# Reading a Predicted Interface, One Replacement at a Time

The target was a zinc finger PHD-type domain-containing protein from *Cryptosporidium*, and the binder was a 63-residue minibinder.

Target sequence: MLDEGNCVICREIEFHKYRELKFVRCKCCEGYFHRICYGVSNIGEDDDCMVIVCDPCQFEAKLKGTYSLNCKRSNDCYRCIVCFKGGVLKRVLLPMKQGIQEYREYYKNSSHNSIWIHIDCAIYSSKYVSINNWRDLSCIEVVSTIPYKNPSPCYYCRVYVGVMHVCSHVDCNKTFHIHCLIQSKYYRRKNVRIKSDMTIEAYCHKHYNINLVSFYDSKLT

Starting binder sequence: MRDEVLESFSDFIRYLKRRYGADSEDFSDPYVRRYAFVLYQQVKEDGEDVDEAAERFADFLRR

A model of the two together, with the target as the first chain:
């Protein structure tokens, strides 16, 4: 057990009582995340194994024929198709080359035939991306064209590409990638919700659904 | 009546709400939903006990 840092995927603390809620890290990447948040299998007796190899690092190892990784440079080459940021990524299955033309900024090295996505981006972009195996968060596919450019950039990263959400607060015009909100230093767990009709309610860091704040605070005490 | 909670994920969610007082606002959090789904799969596919799964979910909510 190391520092009391939060999961880099969901920003929640580690819960040591149950195996799937314990942290692991990638051998070559920095940061810790829950086994469940990355979809690490709980089958077998791997409870003491705190080290895995993430999808980009596995891909790099196969390309180079060895397990010698330059994570900082590899991460610059590996970007999420939703938010255009590096970090902890899953591999995405793309169908054919027509999609490659529309994602040229993500395929600068198209000889690899791979695109990447954050887990939270996949969850919050279900119109464009399907997670076909929810047990291990694998078999992720693009199911419709992701916007190449938007009218407004992400409020947090200033990038114009990817899936944007508009702050759900009345009269707020901030647009952002949900991943960029979650990774911001202002993020709170209650900024992003999935409503009962499966629509996404997302608030920028300056806005909260105040009714939800008091509800969750009572559950924690 | 425990076998009935295994018909679908929605049935499992209803069981968690009934037995432990979880409400719809708990499941608006994707992390909470994700853990509930993992527990459901463990009961349905791995033969885990549904009441033990519900206790683990309750512990998770109280964390």
């Amino acid at each position: 057990m190391l520092d009391e840092g939060n999961c880099v995927i969901c920003r929640e603390i580690e819960f040591h009582k149950y195996r799937e809620l314990k942290f692991v890290r990638c051998k070559c990447c920095e940061g810790y995340f829950h086994r469940i948040c990355y979809g690490v299998s709980n089958i077998g007796e791997d409870d003491d194994c705190m080290v895995i190899v993430c999808d980009p690092c596995q891909f790099e190892a196969k390309l180079k024929g060895t397990y010698s990784l330059n994570c900082k440079r590899s991460n610059d080459c590996y970007r999420c198709i939703v938010c255009f940021k590096g970090g902890v990524l899953k591999r995405v299955l793309l169908p054919m080359k027509q999609g490659i033309q529309e994602y040229r900024e993500y395929y600068k090295n198209s000889s690899h035939n791979s695109i990447w996505i954050h887990i939270d981006c996949a969850i919050y972009s279900s119109k464009y991306v399907s997670i076909n195996n929810w047990r291990d968060l694998s078999c992720i596919e693009v199911v419709s064209t992701i916007p190449y450019k938007n009218p407004s950039p992400c409020y947090y990263c200033r990038v114009y590409v990817g899936v944007m959400h508009v702050c759900s607060h009345v009269d707020c015009n901030k647009t952002f990638h949900i991943h960029c909100l979650i990774q911001s230093k202002y993020y709170r767990r209650k900024n992003v919700r999935i409503k009962s009709d499966m629509t996404i309610e997302a608030y920028c860091h300056k806005h909260y659904n105040i009714n939800l704040v008091s509800f969750y605070d009572s559950k924690l005490t | 009546m425990r076998d009935e909670v295994l018909e679908s994920f929605s049935d499992f969610i209803r069981y968690l709400k009934r037995r432990y007082g979880a409400d719809s606002e708990d499941f608006s959090d994707p992390y909470v939903r994700r853990y509930a789904f993992v527990l459901y799969q463990q009961v349905k596919e791995d033969g885990e006990d549904v009441d033990e799964a519900a206790e683990r979910f309750a512990d998770f909510l109280r964390r």

The structures and the effects on binding described here were all computed by a prediction model; they are reasonable guesses, and none was measured.

## Y31G + R56L

Our first step made two replacements in the binder, Y31G on its third helix and R56L on its fourth. The pair was predicted to diminish binding severely, so the parent sequence stayed as it was.

In the parent sequence, binder Tyr31 lay against target Cys10, Glu12, His34 and Cys37, with a hydrogen bond to His34. Binder Arg56 rested on target Tyr18. The model found no reliable placement for the variant, so there were no new contacts to read. Glycine has no side chain to fill the space a tyrosine leaves, which probably hurt, but the share owed to R56L is unknown.

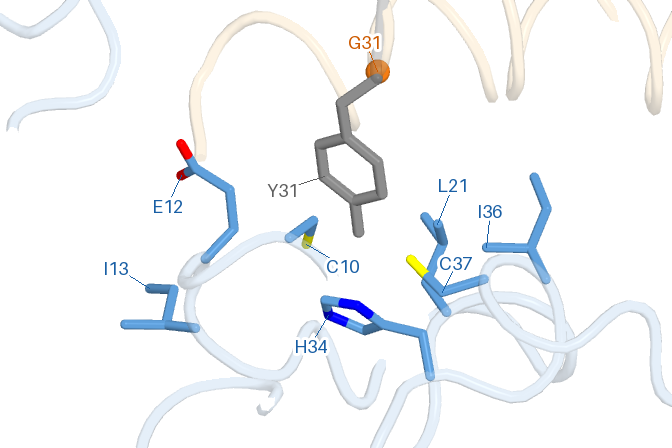
Close-up of Y31G, with the old side chain in gray, the new one in orange and target residues including Cys10, Glu12, His34 and Cys37 in blue. The close-ups each come from a single predicted structure, whose polar contacts are dashed; the text goes by what most predictions agree on, which may be fewer bonds.

## D26E + P30V

Next came D26E, on the second helix, and P30V, at the start of the third. The modelled interaction was about as strong as before, and the parent sequence was kept.

Residue 26 had no steady contact with the target, either as aspartate or as glutamate. Pro30 had touched target Tyr124 and Ile194; Val30 kept both and added Ile123. Elsewhere, binder Tyr35 lost its contacts with target Glu20, while binder Gln42 gained a hydrogen bond to that same residue. One apolar side chain had replaced another on an apolar patch, which may be why so little changed.

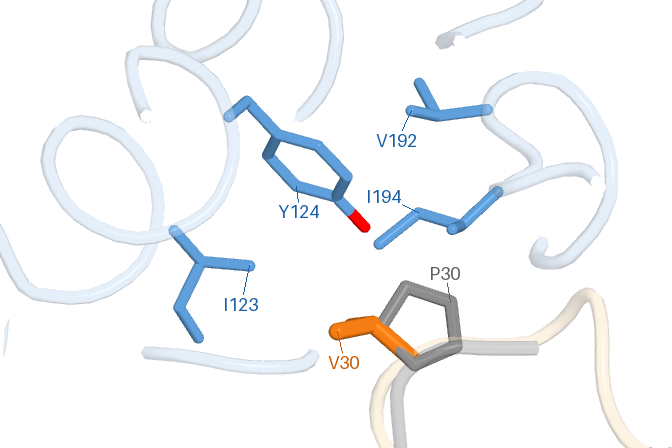
Close-up of P30V, with target residues Ile123, Tyr124, Val192 and Ile194.

## Y35N + E55K

This step joined Y35N, on the third helix, to E55K, on the fourth. The double variant ranked far lower than the parent sequence, which was retained.

Binder Tyr35 had packed against target Glu20, Leu21 and Ile36, and had hydrogen-bonded to Glu20. Glu55 had made only slight contact with target Tyr18. Again the model gave no dependable pose. Asparagine is smaller and lacks an aromatic ring, so it would be expected to cover Leu21 and Ile36 poorly. That is an inference, and E55K was present too.

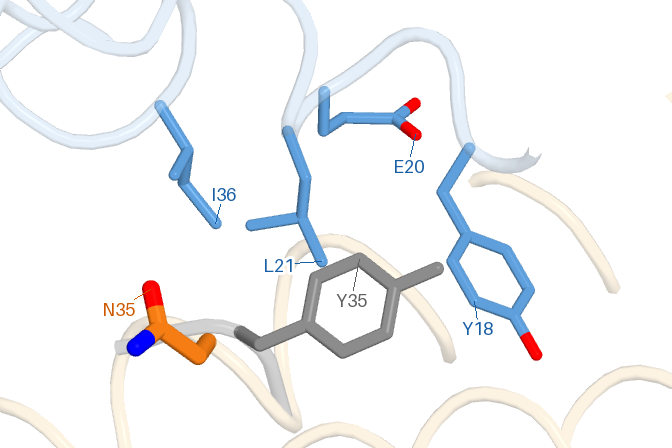
Close-up of Y35N, with target residues Tyr18, Glu20, Leu21 and Ile36.

## E25V + R34Y

Here E25V, on the second helix, was combined with R34Y, on the third. The result was expected to be a much weaker binder, and the parent sequence did not change.

Arg34 was one of the busiest residues in the binder. Its side chain hydrogen-bonded to the backbone of target Ile36, Trp134 and Arg135, and it also packed on Ile36 and Leu137. Glu25 lay against target Leu212 and Phe215. With no trustworthy pose for the variant, we can only infer that tyrosine could not replace arginine's several hydrogen bonds. The loss of Glu25 may have contributed.

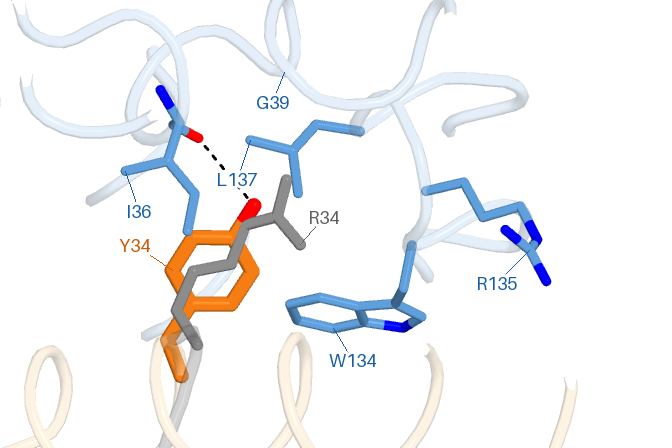
Close-up of R34Y, with target residues Ile36, Gly39, Trp134, Arg135 and Leu137.

## S28E + P30E

Two glutamates came in together, S28E at the end of the second helix and P30E at the start of the third. This pair was predicted to boost binding, and it became the new parent sequence.

Ser28 had touched target Arg193, and its backbone had hydrogen-bonded to the backbone of Ile194. Glu28 kept that backbone bond, packed on Ile194 and Lys195, and formed a salt bridge with Lys195. Glu30 touched Ile123 and Ile194, giving up Tyr124. Opposite charges at Glu28 and Lys195 offer a likely reason for the gain, though the step did not separate the two replacements. It came despite the loss of a salt bridge between binder Glu45 and target Arg135.

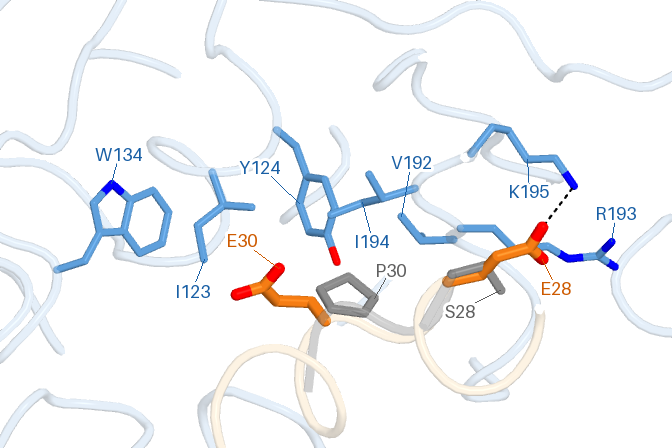
Close-up of S28E and P30E, with target residues including Ile123, Tyr124, Arg193, Ile194 and Lys195.

## R56T + D59I

Both replacements in this step fell on the fourth helix: R56T and D59I. The modelled interaction became far weaker, and the parent sequence, now carrying Glu28 and Glu30, went forward unchanged.

Asp59 had held target Lys17 in a salt bridge and hydrogen-bonded to Tyr18. Ile59 packed on target Phe15, Tyr18 and Leu21 instead, and Thr56 touched Tyr18 and Leu21. So greasy contact increased while the polar contacts of residue 59 vanished. The whole pose also shifted, costing binder Glu28 its salt bridge with Lys195. Isoleucine cannot pair with a lysine's charge, which probably explains part of the drop.

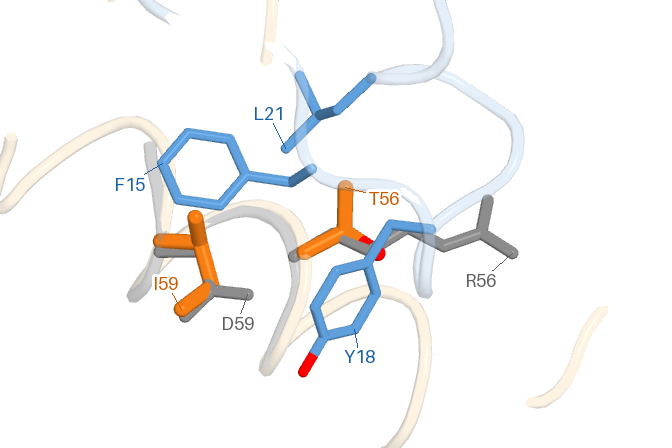
Close-up of D59I and R56T, with the old binder laid onto the new pose and target residues Phe15, Tyr18 and Leu21.

## Y35H + V38Y

This time Y35H and V38Y changed two positions on the third helix. The variant ranked far below the parent sequence, which was kept.

Tyr35 had packed on target Glu20, Leu21 and Ile36, and Val38 had also packed on Ile36. The model could not place the new version reliably. Histidine is smaller and more polar than tyrosine, while tyrosine is much bulkier than valine, so a poor fit around Ile36 is a reasonable guess. Which replacement did more harm cannot be told.

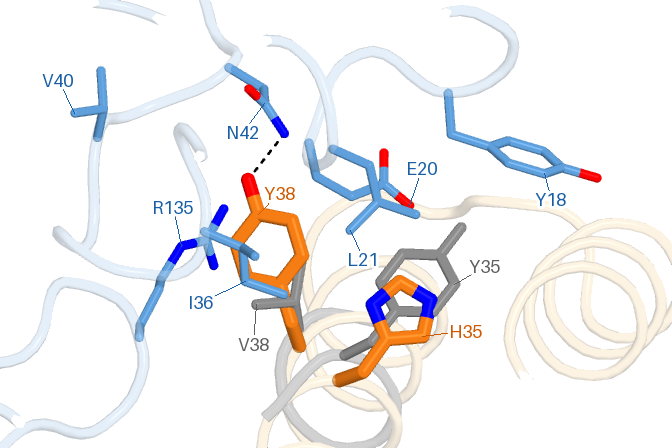
Close-up of Y35H and V38Y, with target residues including Glu20, Leu21, Ile36 and Arg135.

## E30A + Y31F

The neighbours E30A and Y31F were replaced together at the start of the third helix. The double variant was expected to be a stronger binder, and it became the parent sequence.

Ala30 touched only target Tyr124, where Glu30 had touched Ile123 and Ile194. The larger rearrangement was next door. Tyr31 had sat among target Cys10, Glu12, Leu21, His34, Ile36 and Cys37, with its hydrogen bond to His34. Phe31 gave that up and packed on Ile9, Cys10, Asp120 and Ile123. Phenylalanine has no hydroxyl group, so it may suit the largely apolar neighbours there better. The two replacements were not tested apart.

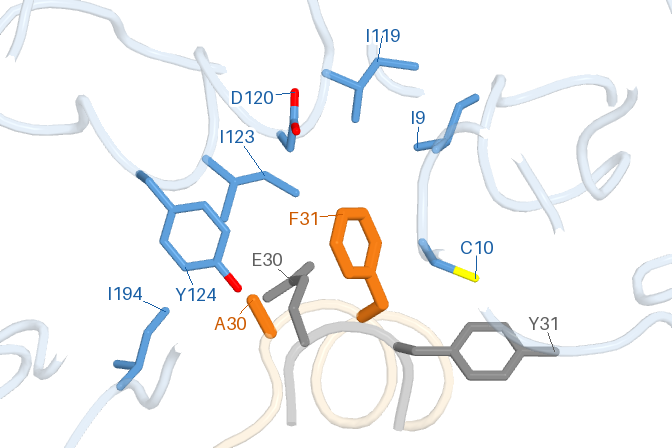
Close-up of Y31F and E30A, with target residues including Ile9, Cys10, Asp120, Ile123 and Tyr124.

## E45D + E55K

E45D, on the third helix, was paired with E55K, on the fourth. Predicted binding was essentially level, so the parent sequence stayed.

Glu45 had formed a salt bridge with target Arg135; the shorter Asp45 hardly reached it. Lys55 came near target Lys17, a pairing of like charges. Neither change looks helpful, yet the prediction barely moved, which suggests that these two side chains carried little of the modelled interaction.

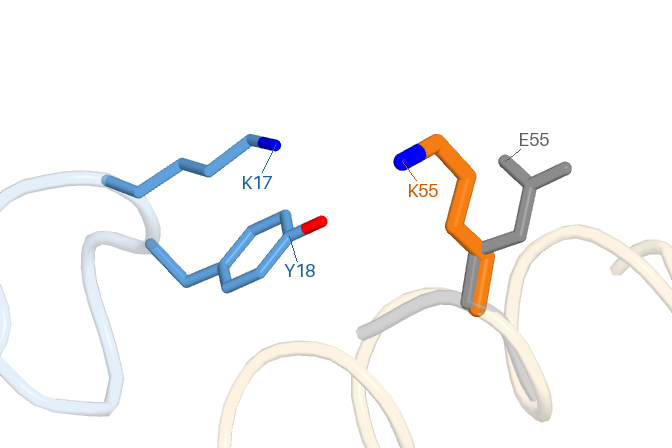
Close-up of E55K, with target residues Lys17 and Tyr18.

## D3E + F60Y

D3E lay in the loop at the start of the binder, and F60Y on the fourth helix. The variant ranked level with the parent sequence, which was not replaced.

Residue 3 had no steady contact with the target before or after. Phe60 had packed on target Leu21, and Tyr60 did the same. Binder Arg63 gained packing on Glu12. Since tyrosine kept an aromatic ring against Leu21, the near-tie is unsurprising.

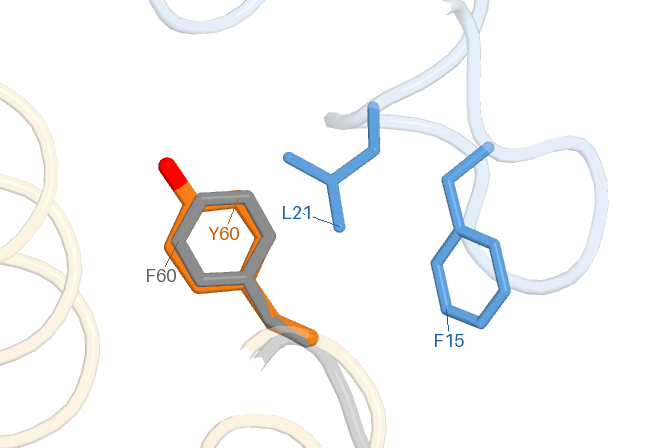
Close-up of F60Y, with target residues Phe15 and Leu21.

## E28D + F31K

This step combined E28D on the second helix with F31K on the third. It was predicted to diminish binding badly, and the parent sequence remained in place.

Asp28 kept its backbone bond to Ile194 and its salt bridge with Lys195, and even added one with Arg193. Lys31 formed a salt bridge with target Glu12 and a hydrogen bond to His34, but lost Phe31's packing on Ile9, Asp120 and Ile123. New polar contacts evidently did not rescue the pair. Placing a charged side chain where an apolar ring had been is a plausible cause.

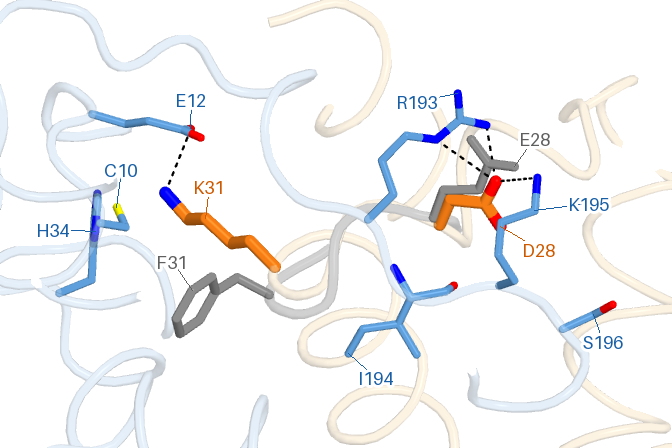
Close-up of F31K and E28D, with target residues including Cys10, Glu12, His34, Arg193 and Lys195.

## R33M + D46I

Both of these replacements, R33M and D46I, were on the third helix. The modelled interaction got weaker, and we kept the parent sequence.

Arg33 had made only marginal contact with target Met198, and Met33 made none that lasted. Asp46 had held target Arg135 in a salt bridge; Ile46 packed on Ile43 instead. Losing the charge that faced Arg135 probably mattered, although R33M was never tested alone.

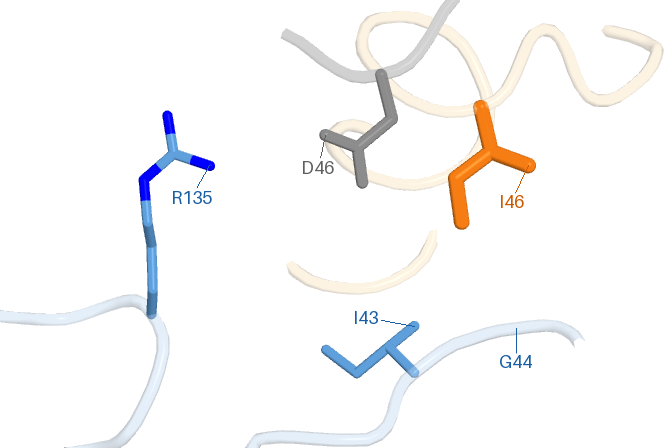
Close-up of D46I, with target residues Ile43, Gly44 and Arg135.

## E28D + F31Y

E28D returned, now beside F31Y, which restored the original tyrosine. The pair ranked far lower, so the parent sequence held.

Tyr31 resumed its old contacts with target Cys10, Glu12, Leu21, His34, Ile36 and Cys37, including the hydrogen bond to His34. Asp28 still bridged to Lys195 and kept its backbone bond to Ile194. The contacts do not explain so large a fall. What they do show is that recovering the His34 hydrogen bond was not enough.

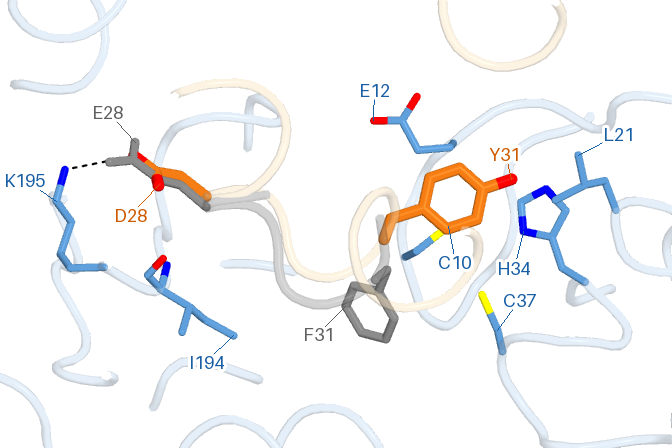
Close-up of F31Y and E28D, with target residues including Cys10, Glu12, His34, Cys37 and Lys195.

## F31V + R62N

F31V, on the third helix, came with R62N, near the end of the fourth. The result was expected to be a weaker binder, and the parent sequence was unchanged.

Val31 touched only target Cys10, losing Ile9, Asp120 and Ile123. Residue 62 had no steady target contact in either form. Valine is apolar but smaller than phenylalanine, so it probably left part of that surface uncovered.

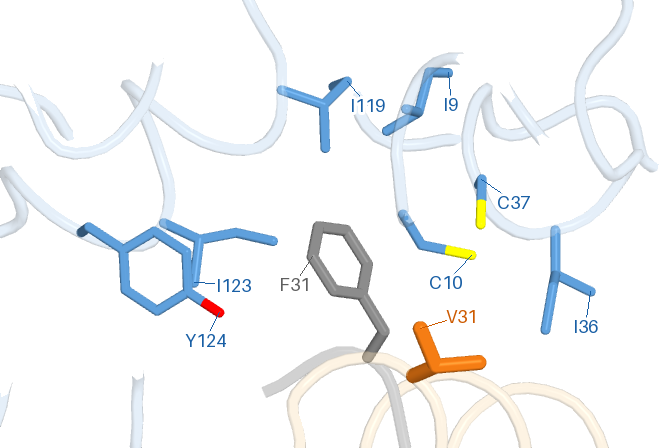
Close-up of F31V, with target residues including Ile9, Cys10, Ile119 and Ile123.

## D29E + D59S

D29E sat in the loop before the third helix, and D59S on the fourth helix. Together they were predicted to weaken binding greatly, and the parent sequence was kept.

Glu29 gained salt bridges with target Arg189 and Lys190. Ser59, however, only grazed Tyr18, and the salt bridge with Lys17 and the hydrogen bond to Tyr18 were gone. Phe31 also changed neighbours, leaving Ile9, Asp120 and Ile123. Serine carries no charge to offer Lys17, a likely part of the loss that the new contacts at 29 did not offset.

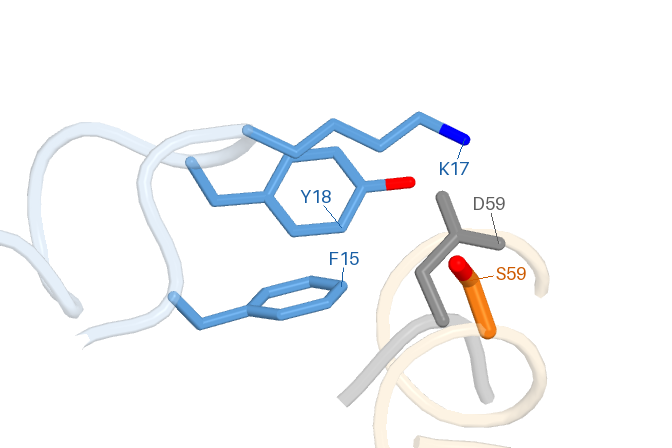
Close-up of D59S, with target residues Phe15, Lys17 and Tyr18.

## R34F + R56N

Two arginines were replaced, R34F on the third helix and R56N on the fourth. The variant ranked far lower, and the parent sequence stayed.

Arg34 still bonded to the backbone of Ile36, Trp134 and Arg135, and Arg56 now formed a salt bridge with target Glu20 as well as resting on Tyr18. No dependable pose emerged for the variant. Phenylalanine's side chain cannot form arginine's hydrogen bonds, which fits the outcome, but R56N may share the blame.

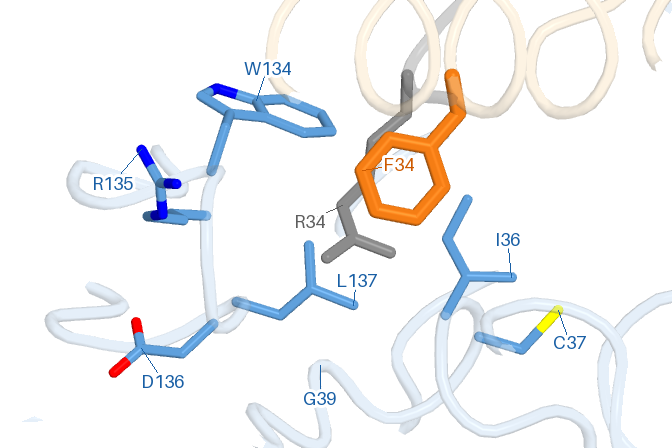
Close-up of R34F, with target residues including Ile36, Trp134, Arg135 and Leu137.

## Q42N + F60W

Q42N, on the third helix, was joined by F60W, on the fourth. The modelled interaction got stronger, and this variant became the parent sequence.

Gln42 had scarcely met target Arg135, whereas Asn42 hydrogen-bonded to it. Phe60 had packed on Leu21 alone; Trp60 reached Glu12 and Phe15 as well. Tryptophan's larger aromatic surface is a sensible explanation, but Asn42 may have helped. The salt bridge between Glu45 and Arg135 was lost along the way.

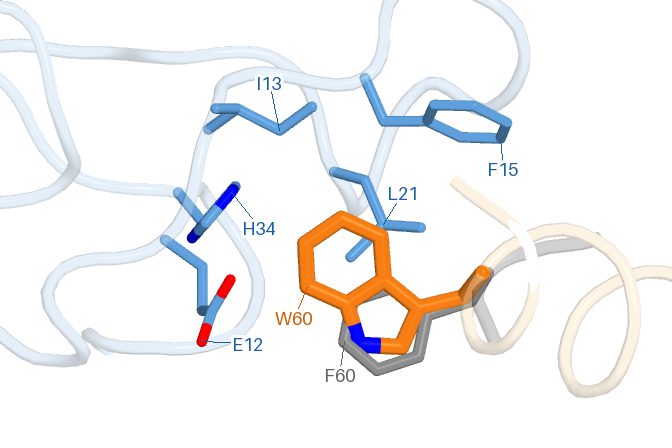
Close-up of F60W, with target residues including Glu12, Phe15 and Leu21.

## R14N + A22V

R14N, on the first helix, and A22V, in the loop after it, were replaced together. Predicted binding was about equal, and the parent sequence was not replaced.

Neither position had a steady target contact before or after, which fits the lack of change. Binder Asp29 gained packing on target Arg189, with no clear benefit.

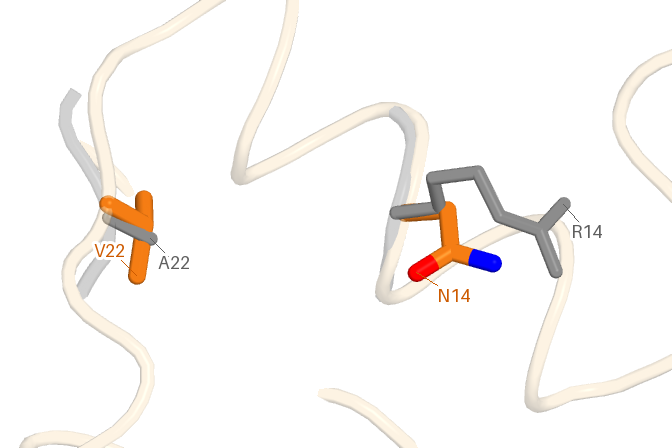
Close-up of R14N and A22V, where no target residue is close enough to be drawn.

## The final sequence

The best design overall was therefore the parent sequence from the Q42N + F60W step. It differed from the start by S28E, P30A, Y31F, Q42N and F60W, and was predicted to bind far more strongly.

Final binder sequence: MRDEVLESFSDFIRYLKRRYGADSEDFEDAFVRRYAFVLYQNVKEDGEDVDEAAERFADWLRR

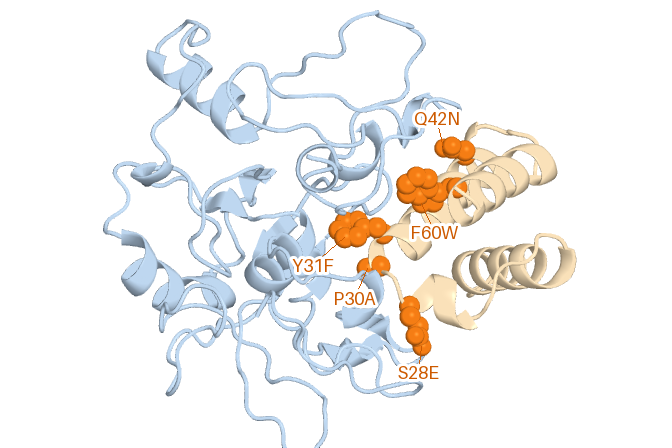
The whole final complex, with the target in pale blue, the binder in pale orange and the side chains that differ from the start as orange spheres.

## What this target wants from a binder

The predictions favored an apolar aromatic residue at binder position 31, facing target Ile9, Cys10, Asp120 and Ile123. Phenylalanine did best; glycine, valine, lysine and a return to tyrosine all came in lower-ranked pairs. At position 60, a broad aromatic over Leu21, Phe15 and Glu12 was favored: tyrosine matched phenylalanine, and tryptophan came with a gain.

Position 34 appeared to need arginine, for the backbone of Ile36, Trp134 and Arg135. Tyrosine and phenylalanine both accompanied large losses. Tyr35 was also best left alone, since asparagine and histidine did no better in their pairs.

Charge mattered at the edges. Glutamate at 28 suited Lys195, and both pairs containing aspartate there fell far. Aspartate at 59 suited Lys17 and Tyr18, while aspartate at 46 suited Arg135. Arg56 was lost only in pairs that fared much worse, so keeping it is prudent, though its own role was never isolated. Position 30 was more forgiving, accepting several side chains.

The predictions advise against trading these charged contacts for greasy ones, and against judging a design by counting polar contacts. Because nearly every step changed two contacting or potentially important positions at once, these are leanings to test one replacement at a time.